The target was a DUF1573 domain-containing protein from Flavobacteriales, possibly just one domain of it.

Target sequence: MKNKLWLGIIALTLFSCEEKKESVKEETKEVAQQEQQNLEQAPVKEPIFSPIRRQEKLIKEAQEKPLTNLVISENHFDFKDIKQGETVEHQFEFTNSGKKPLIISAVKPGCGCTISEYTQEPILPGKKGFVTLKFNAMNFQGMVRKSAEVYANVEQLPIVLTFSANVIPQKK

Starting nanobody, numbered sequentially along the chain: QVQLQESGGGLVQAGGSLRLSCAASGSISDFDFAGWYRQAPGKQREFVAISWDDYANYAGSVKGRFTISRDNAKNTVYLQMNSLEPEDTAVYYCNVFKGTSNYWGQGTQVTVSA

The predicted pose of the binder on its target:
Amino acid sequence: MKNKLWLGIIALTLFSCEEKKESVKEETKEVAQQEQQNLEQAPVKEPIFSPIRRQEKLIKEAQEKPLTNLVISENHFDFKDIKQGETVEHQFEFTNSGKKPLIISAVKPGCGCTISEYTQEPILPGKKGFVTLKFNAMNFQGMVRKSAEVYANVEQLPIVLTFSANVIPQKK
Amino acid sequence: QVQLQESGGGLVQAGGSLRLSCAASGSISDFDFAGWYRQAPGKQREFVAISWDDYANYAGSVKGRFTISRDNAKNTVYLQMNSLEPEDTAVYYCNVFKGTSNYWGQGTQVTVSA
């Protein structure tokens, strides 16, 4: 069950605490997988469920396009107090500050949030694009912090967007 | 002064092909990159294809059927449209970018009959 849920949630785990668990699995990054790769070849591949290899693939795919630059107006949004059962969303704005088209190739939400939408068309030089994160507070209470990774044809990836909220429990 | 000349639109039966051309002249003949957009009646203008640095990107609805290309000797951008569907009926606009400015053609009508 957990491995199936993990596998399905790895495809969808960007909607749950998987990004935090991937950050926590990046605590395992301190070494198991990176040292294994640095010291010698892995004896047999872990081909499909390494969070680091999935991230590396997304970076490679995004950067195979000619690179440009972006400026982000904010990379964190605080919803402050929200009620349990509320759904909130926030739009993060990007500006293509380079001279070539900016393509958002993937947005991978972390635990507990979903992508409402993002700019699918090329973002021309000087123009703006958006990523909208949506959070359903139904199954949460107290302080939460969630993240999403954005992949585009820029040099430094992933672009990490975060939000925070204090979910106030509601009495039925 | 006309700097973008579009051509190649017309009426075609479903399953047919058309090739759109956009010739750039004057100060924008050495444009940095170019693309095609379209607008169907009652809809917003939507992205079709873009080409830069020998890379091309396509809207999902046209991928595999349309091909953008550029002839630098003629300063012309093409859109080869194959396997046309009635849903491809729209005014097609050339968009050219140079420096900090973009330029739009006047549009050419493509009509795909069932």

Nothing here was measured, and every structure and outcome is a computed prediction.

Tyr55→Asp + Asn57→Pro gave a far poorer predicted binder than the starting design. In the nanobody's CDR2, Tyr55 had rested against target Lys65 and Pro66, while Asn57 only grazed target Ile103 and Pro122. The variant could not be placed on the target with confidence, so there were no new contacts to read. Aspartate removes the aromatic surface, and proline restricts the backbone and takes away a hydrogen-bond donor. Either could have mattered, and the starting design remained the baseline.

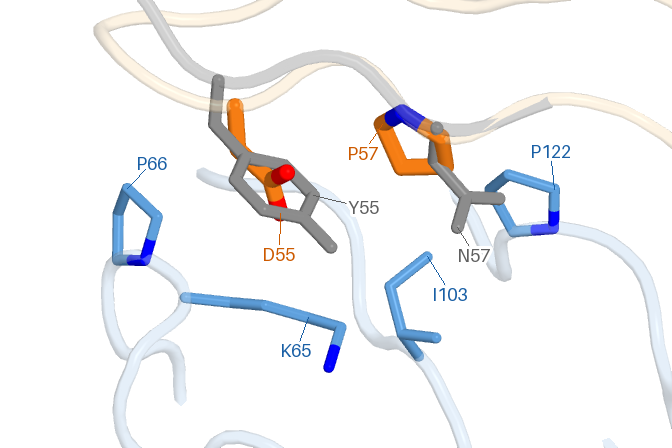
Tyr55→Asp + Asn57→Pro laid onto the earlier pose near target Lys65, Pro66, Ile103 and Pro122, with old side chains in gray, new ones in orange and target residues in blue. In every panel, a dashed line is a polar contact in that particular model; the discussion ignores those that don't recur across predictions.

Phe97→Leu ranked far lower than the baseline. This CDR3 phenylalanine had lain against target Pro125, and with leucine there was no reliable model of the complex. Proline rings often stack well on aromatic faces. Leucine is hydrophobic too, but it is smaller and branched, which suggested that the position needed a flat ring as well as nonpolar character.

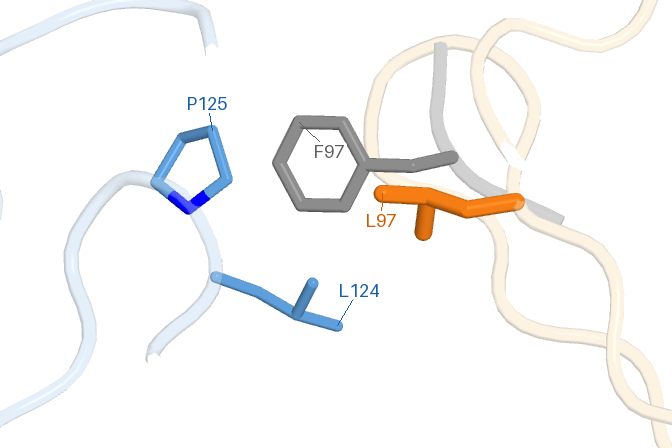
Phe97→Leu beside target Leu124 and Pro125.

With Ile50→Val, the modelled interface deteriorated sharply. Ile50 in CDR2 had touched target Pro101 and Pro122, whereas the valine variant found no dependable binding position. Valine keeps the branching and the hydrophobicity and is just one carbon smaller. A plausible reading was that isoleucine's extra reach was needed to fill the space by those prolines, although that was a large penalty for so small a change.

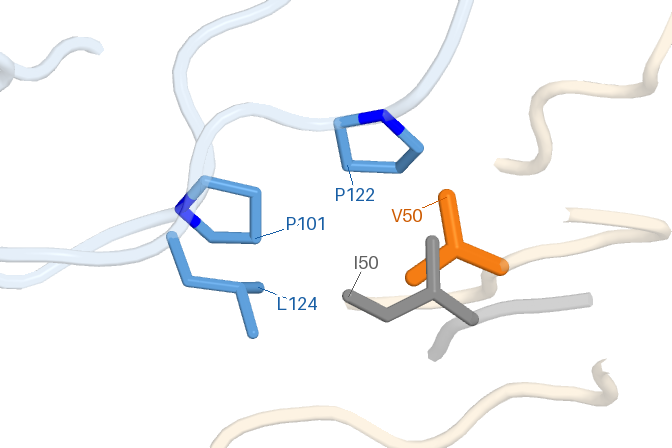
Ile50→Val with target Pro101, Pro122 and Leu124.

The predicted effect of Phe33→Trp + Asp53→Tyr was strongly negative. Phe33 in CDR1 had sat against target Pro101, Leu124 and Pro125. Asp53 in CDR2 had contacted target Pro66 and formed a salt bridge with target Lys100. The variant's placement was too uncertain to assign contacts. Tryptophan may have crowded a snug site, and tyrosine could not supply the negative charge for the lysine, but the pairing left their separate costs unknown.

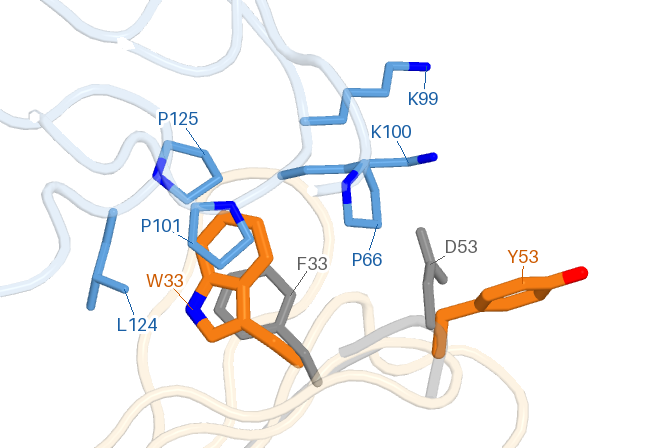
Phe33→Trp + Asp53→Tyr overlaid on the earlier pose, with target Pro66, Lys99, Lys100, Pro101, Leu124 and Pro125.

Asn57→Glu produced a better predicted binder. Where the asparagine had only brushed target Ile103 and Pro122, the glutamate lay against target Lys65 and Ile103 and made a salt bridge with Lys65. The nanobody's Trp52 gained a contact with that lysine as well. Glutamate probably suited the spot because its methylene groups could sit by the isoleucine while its carboxylate reached the positive charge. This variant became the baseline.

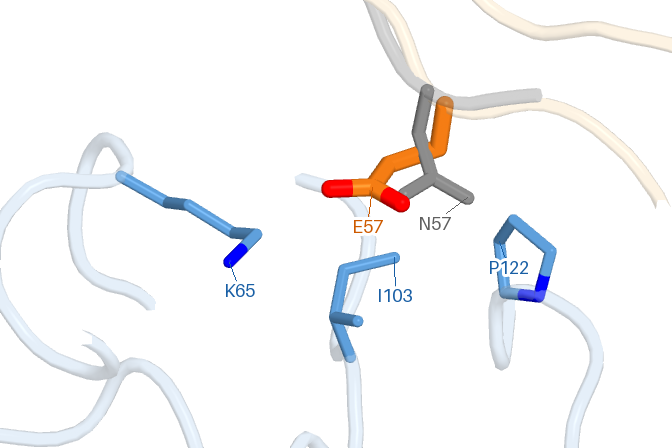
Asn57→Glu near target Lys65, Ile103 and Pro122.

Ile50→Tyr + Asp53→Trp ranked far below the new baseline. The isoleucine's contacts with target Pro101 and Pro122 were at stake, along with the aspartate's contact with target Pro66 and its salt bridge to target Lys100, and no trustworthy complex emerged. Both replacements were much bulkier than the originals. Crowding at position 50, loss of the charge at 53, or both could have been responsible.

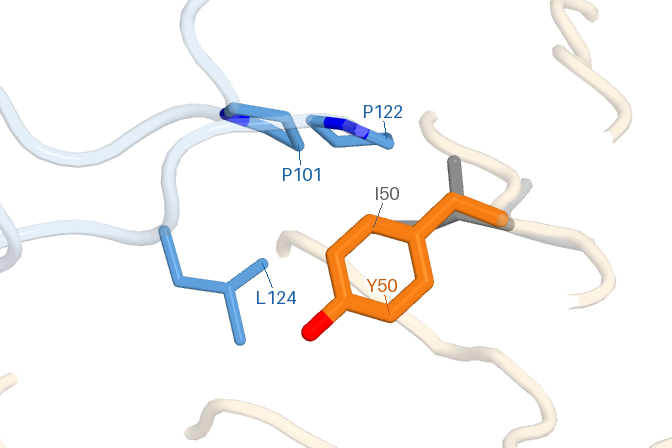
Ile50→Tyr superimposed on the earlier pose beside target Pro101, Pro122 and Leu124.

Glu57→Asp + Asn95→Ser left the ranking essentially unchanged. The shorter aspartate lost the salt bridge to target Lys65 and kept only a faint touch on target Ile103. In CDR3, Asn95 had made marginal contact with target Leu124, and serine made none that persisted. The contacts did not explain why these losses cost so little, and they cautioned against crediting the earlier gain entirely to the salt bridge. A negative charge near the lysine may have been enough, or the serine may have compensated. The baseline kept Glu57 and Asn95.

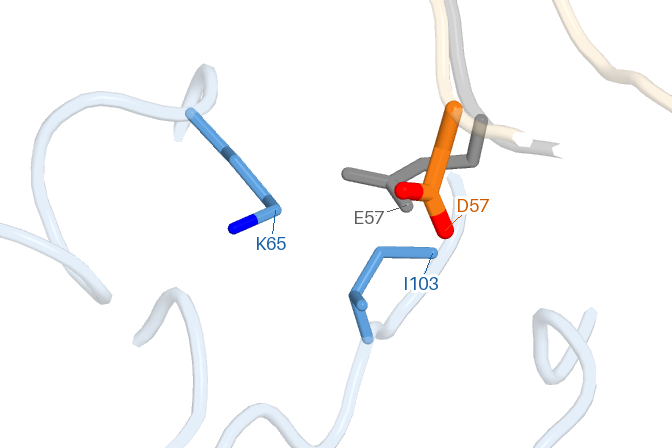
Glu57→Asp with target Lys65 and Ile103.

Ile50→Asp + Tyr55→Phe was a much poorer predicted binder. Ile50 had met target Pro101 and Pro122, and Tyr55 had met target Lys65 and Pro66, but this variant yielded no convincing pose. Phenylalanine only removes the tyrosine's hydroxyl, whereas aspartate puts a charge against nonpolar rings that cannot replace the water it would shed. That made position 50 the likelier cause, though the two mutations were not separated.

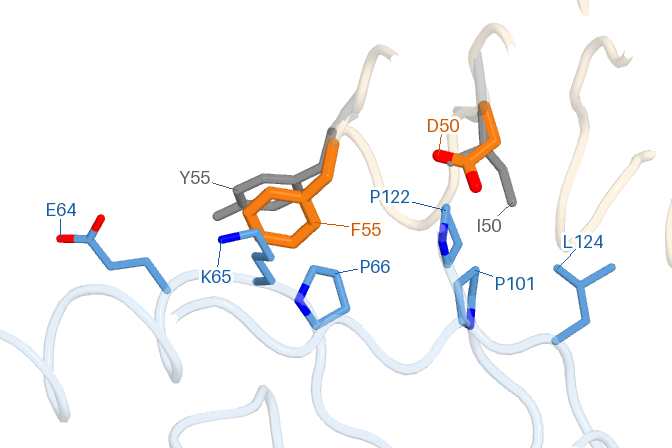
Ile50→Asp + Tyr55→Phe laid onto the earlier pose, with target Glu64, Lys65, Pro66, Pro101, Pro122 and Leu124.

Phe33→Ile had a neutral predicted effect. In this baseline the phenylalanine contacted target Pro101 and Pro125, and isoleucine kept both while also touching target Lys100. In this pose, then, a branched hydrophobic side chain seemed to serve about as well as a ring. With no gain from the swap, Phe33 stayed.

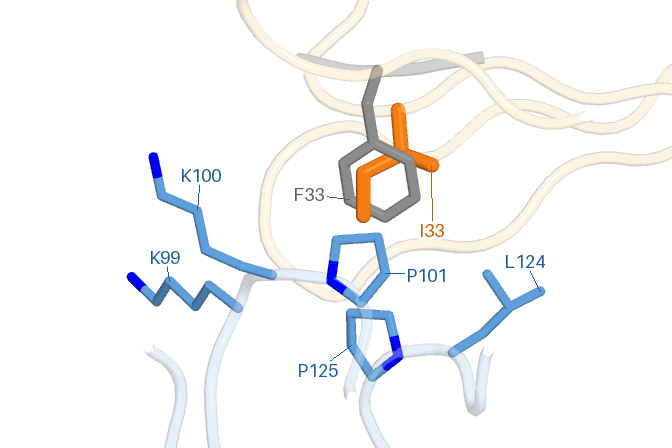
Phe33→Ile among target Lys99, Lys100, Pro101, Leu124 and Pro125.

With Tyr55→Gly, the modelled interface improved. The tyrosine's contacts with target Lys65 and Pro66 disappeared, glycine made no lasting ones of its own, and the nanobody settled into a different position. Asp32 in CDR1 now touched target Pro66 and formed a salt bridge with target Lys100. The nanobody's Phe33 gained target Pro66 and gave up Pro125, while its Trp52 lost target Pro66 and Lys100.

The benefit therefore appeared to be indirect. Removing the ring, perhaps helped by glycine's backbone freedom, may have let CDR1 move up to the target, showing that a side chain can make contacts and still be worth removing. Gly55 joined Glu57 in the baseline.

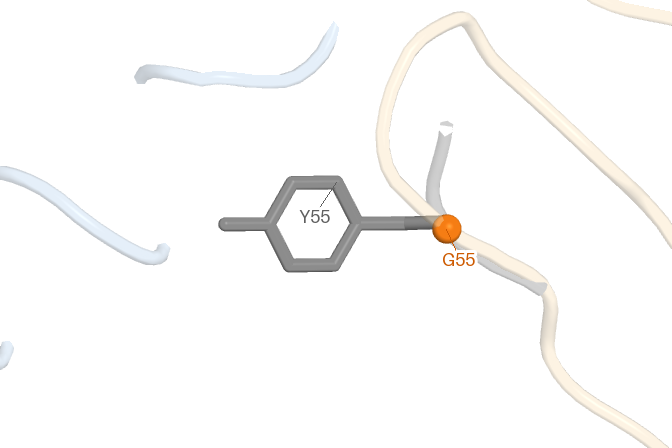
Tyr55→Gly with the old binder laid onto the new pose, where no target residue is close enough to be drawn.

Trp52→Phe + Thr100→Gly ranked much lower. In CDR2, Trp52 had contacted target Lys65 and Ile103, and phenylalanine kept both and added target Pro66. The nanobody's Thr100, in CDR3, had touched target Lys99, a contact that glycine lost.

The pose also moved again. Asp32 lost target Pro66 and its salt bridge to target Lys100, which paired with the nanobody's Asp53 instead, and Phe33 left target Pro66 for Leu124 and Pro125. This resembled the starting arrangement, so the tryptophan, the threonine or both may have helped hold the newer one. Neither mutation was kept.

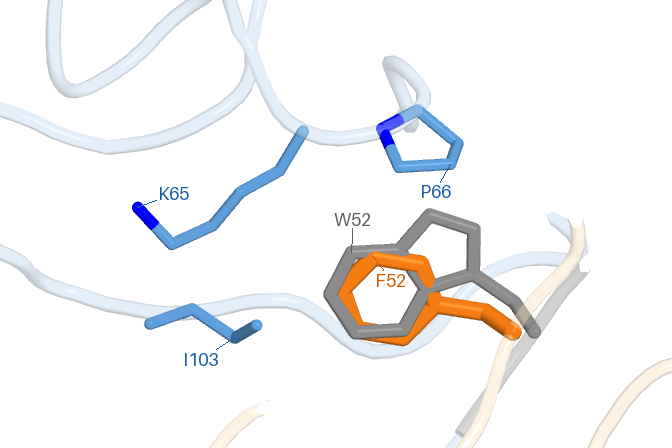
Trp52→Phe with the old binder laid onto the new pose, near target Lys65, Pro66 and Ile103.

The predicted effect of Asp30→Ser + Phe97→Tyr was positive. Position 30 in CDR1 had no consistent contact with the target before or after. Phe97 had lain against target Lys100, Pro101, Leu124 and Pro125, and tyrosine retained all of these except Leu124. Elsewhere, the nanobody's Trp52 lost its contact with target Ile103.

The contacts did not account for the gain. Tyrosine preserved the aromatic face while adding a hydroxyl, and serine might have influenced the shape or charge of CDR1, but neither could be credited alone. Both were carried into the baseline.

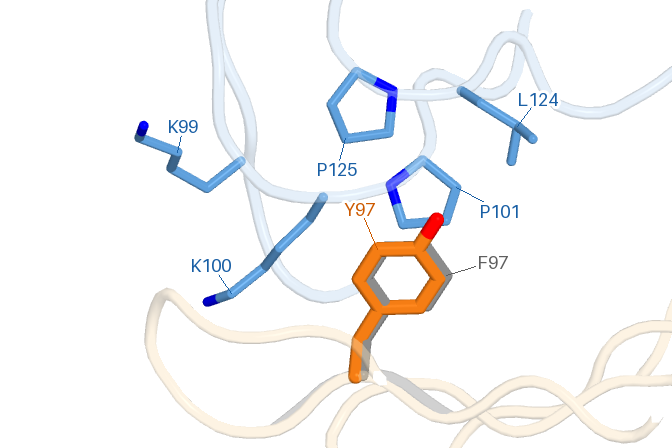
Phe97→Tyr beside target Lys99, Lys100, Pro101, Leu124 and Pro125.

Under Phe33→Ile + Ile50→Lys, the modelled interface deteriorated severely. By now Phe33 was central, touching target Lys65, Pro66, Lys100, Pro101 and Ile103, while Ile50 met target Pro101, Ile103 and Pro122. The variant had no credible docked position. Lysine brought a positive charge to a nonpolar patch on a lysine-rich face, making it the natural suspect. However, isoleucine at 33 had been tolerated only before the pose changed, so it could have contributed too.

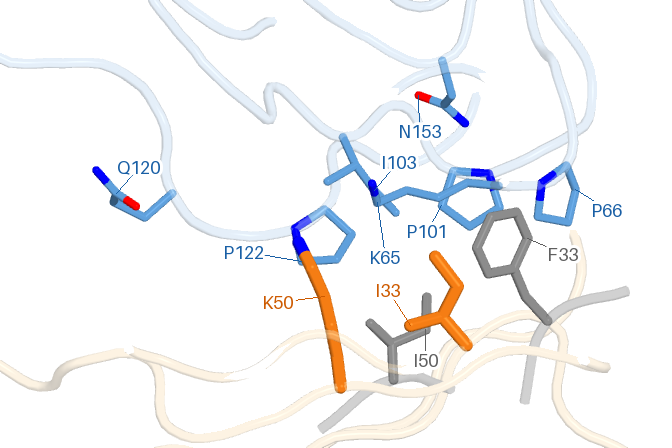
Phe33→Ile + Ile50→Lys with target Lys65, Pro66, Pro101, Ile103, Gln120, Pro122 and Asn153.

Asp32→Val + Tyr97→Arg made a far poorer predicted binder. Asp32 had contacted target Pro66 and paired with target Lys100, while Tyr97 had rested on target Lys100, Pro101 and Pro125. No reliable pose remained. Together the mutations removed the lysine's acidic partner, introduced a positive charge near it and took away the ring beside the prolines. All were plausible costs, and the baseline stood.

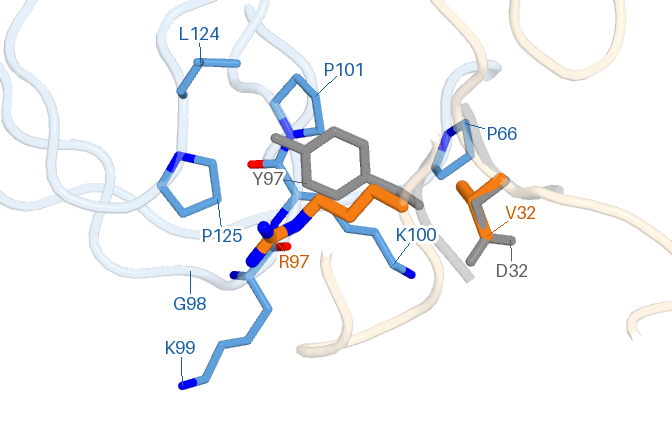
Asp32→Val + Tyr97→Arg overlaid on the earlier pose, with target Pro66, Gly98, Lys99, Lys100, Pro101, Leu124 and Pro125.

Trp52→Gln ranked far lower than the baseline. The tryptophan's only remaining target contact was Lys65, yet with glutamine the complex could not be modelled confidently. The broad indole may have covered the lysine's hydrocarbon chain, interacted with its charge or supported neighbouring nanobody residues in ways a smaller polar group could not. Its sparse contacts evidently understated its importance.

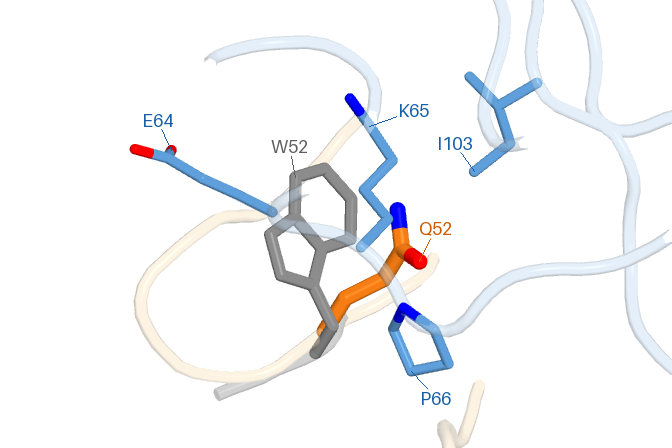
Trp52→Gln laid onto the earlier pose near target Glu64, Lys65, Pro66 and Ile103.

The best design overall carried Asp30→Ser + Tyr55→Gly + Asn57→Glu + Phe97→Tyr. It ranked far higher than the start, and its interface was predicted with confidence.

Final sequence: QVQLQESGGGLVQAGGSLRLSCAASGSISSFDFAGWYRQAPGKQREFVAISWDDGAEYAGSVKGRFTISRDNAKNTVYLQMNSLEPEDTAVYYCNVYKGTSNYWGQGTQVTVSA

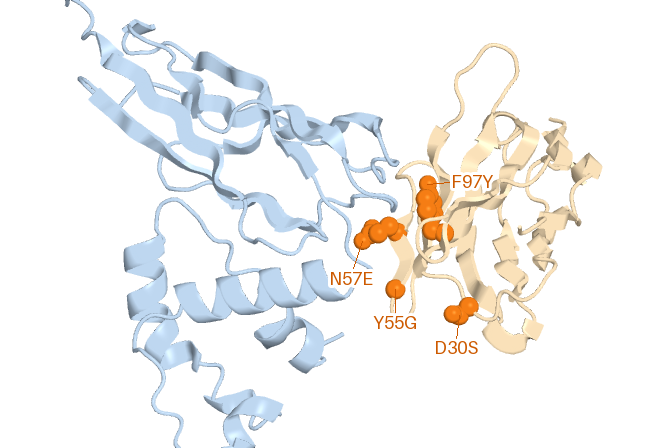
The whole final complex, with the target in pale blue, the nanobody in pale orange and side chains that differ from the start as orange spheres.

On this mostly loop-formed site, the predictions favored well-fitted hydrophobic side chains against the target's prolines and acidic ones near its lysines. The nanobody's Phe33 covered target Pro66, Pro101, Ile103 and the nearby lysines, and Ile50 fitted against target Pro101, Ile103 and Pro122. An aromatic ring was preferred at 97, by target Pro101 and Pro125, and tryptophan at 52, by target Lys65. Asp32 supplied the partner for target Lys100. Glycine at 55 was favored, apparently for the pose it allowed, as was an acidic residue at 57. Framework residues also took part, with Phe47 against target Glu121 and Pro122 and with Tyr37 and Trp104 against target Leu124, though none was varied.

The clearest things to avoid, according to the predictions, were shortening Ile50, replacing the ring at 97 with leucine, and exchanging Trp52 for glutamine. Paired mutations argued more tentatively against charge or extra bulk at 50, a positive charge at 97, and removing whichever aspartate was paired with target Lys100.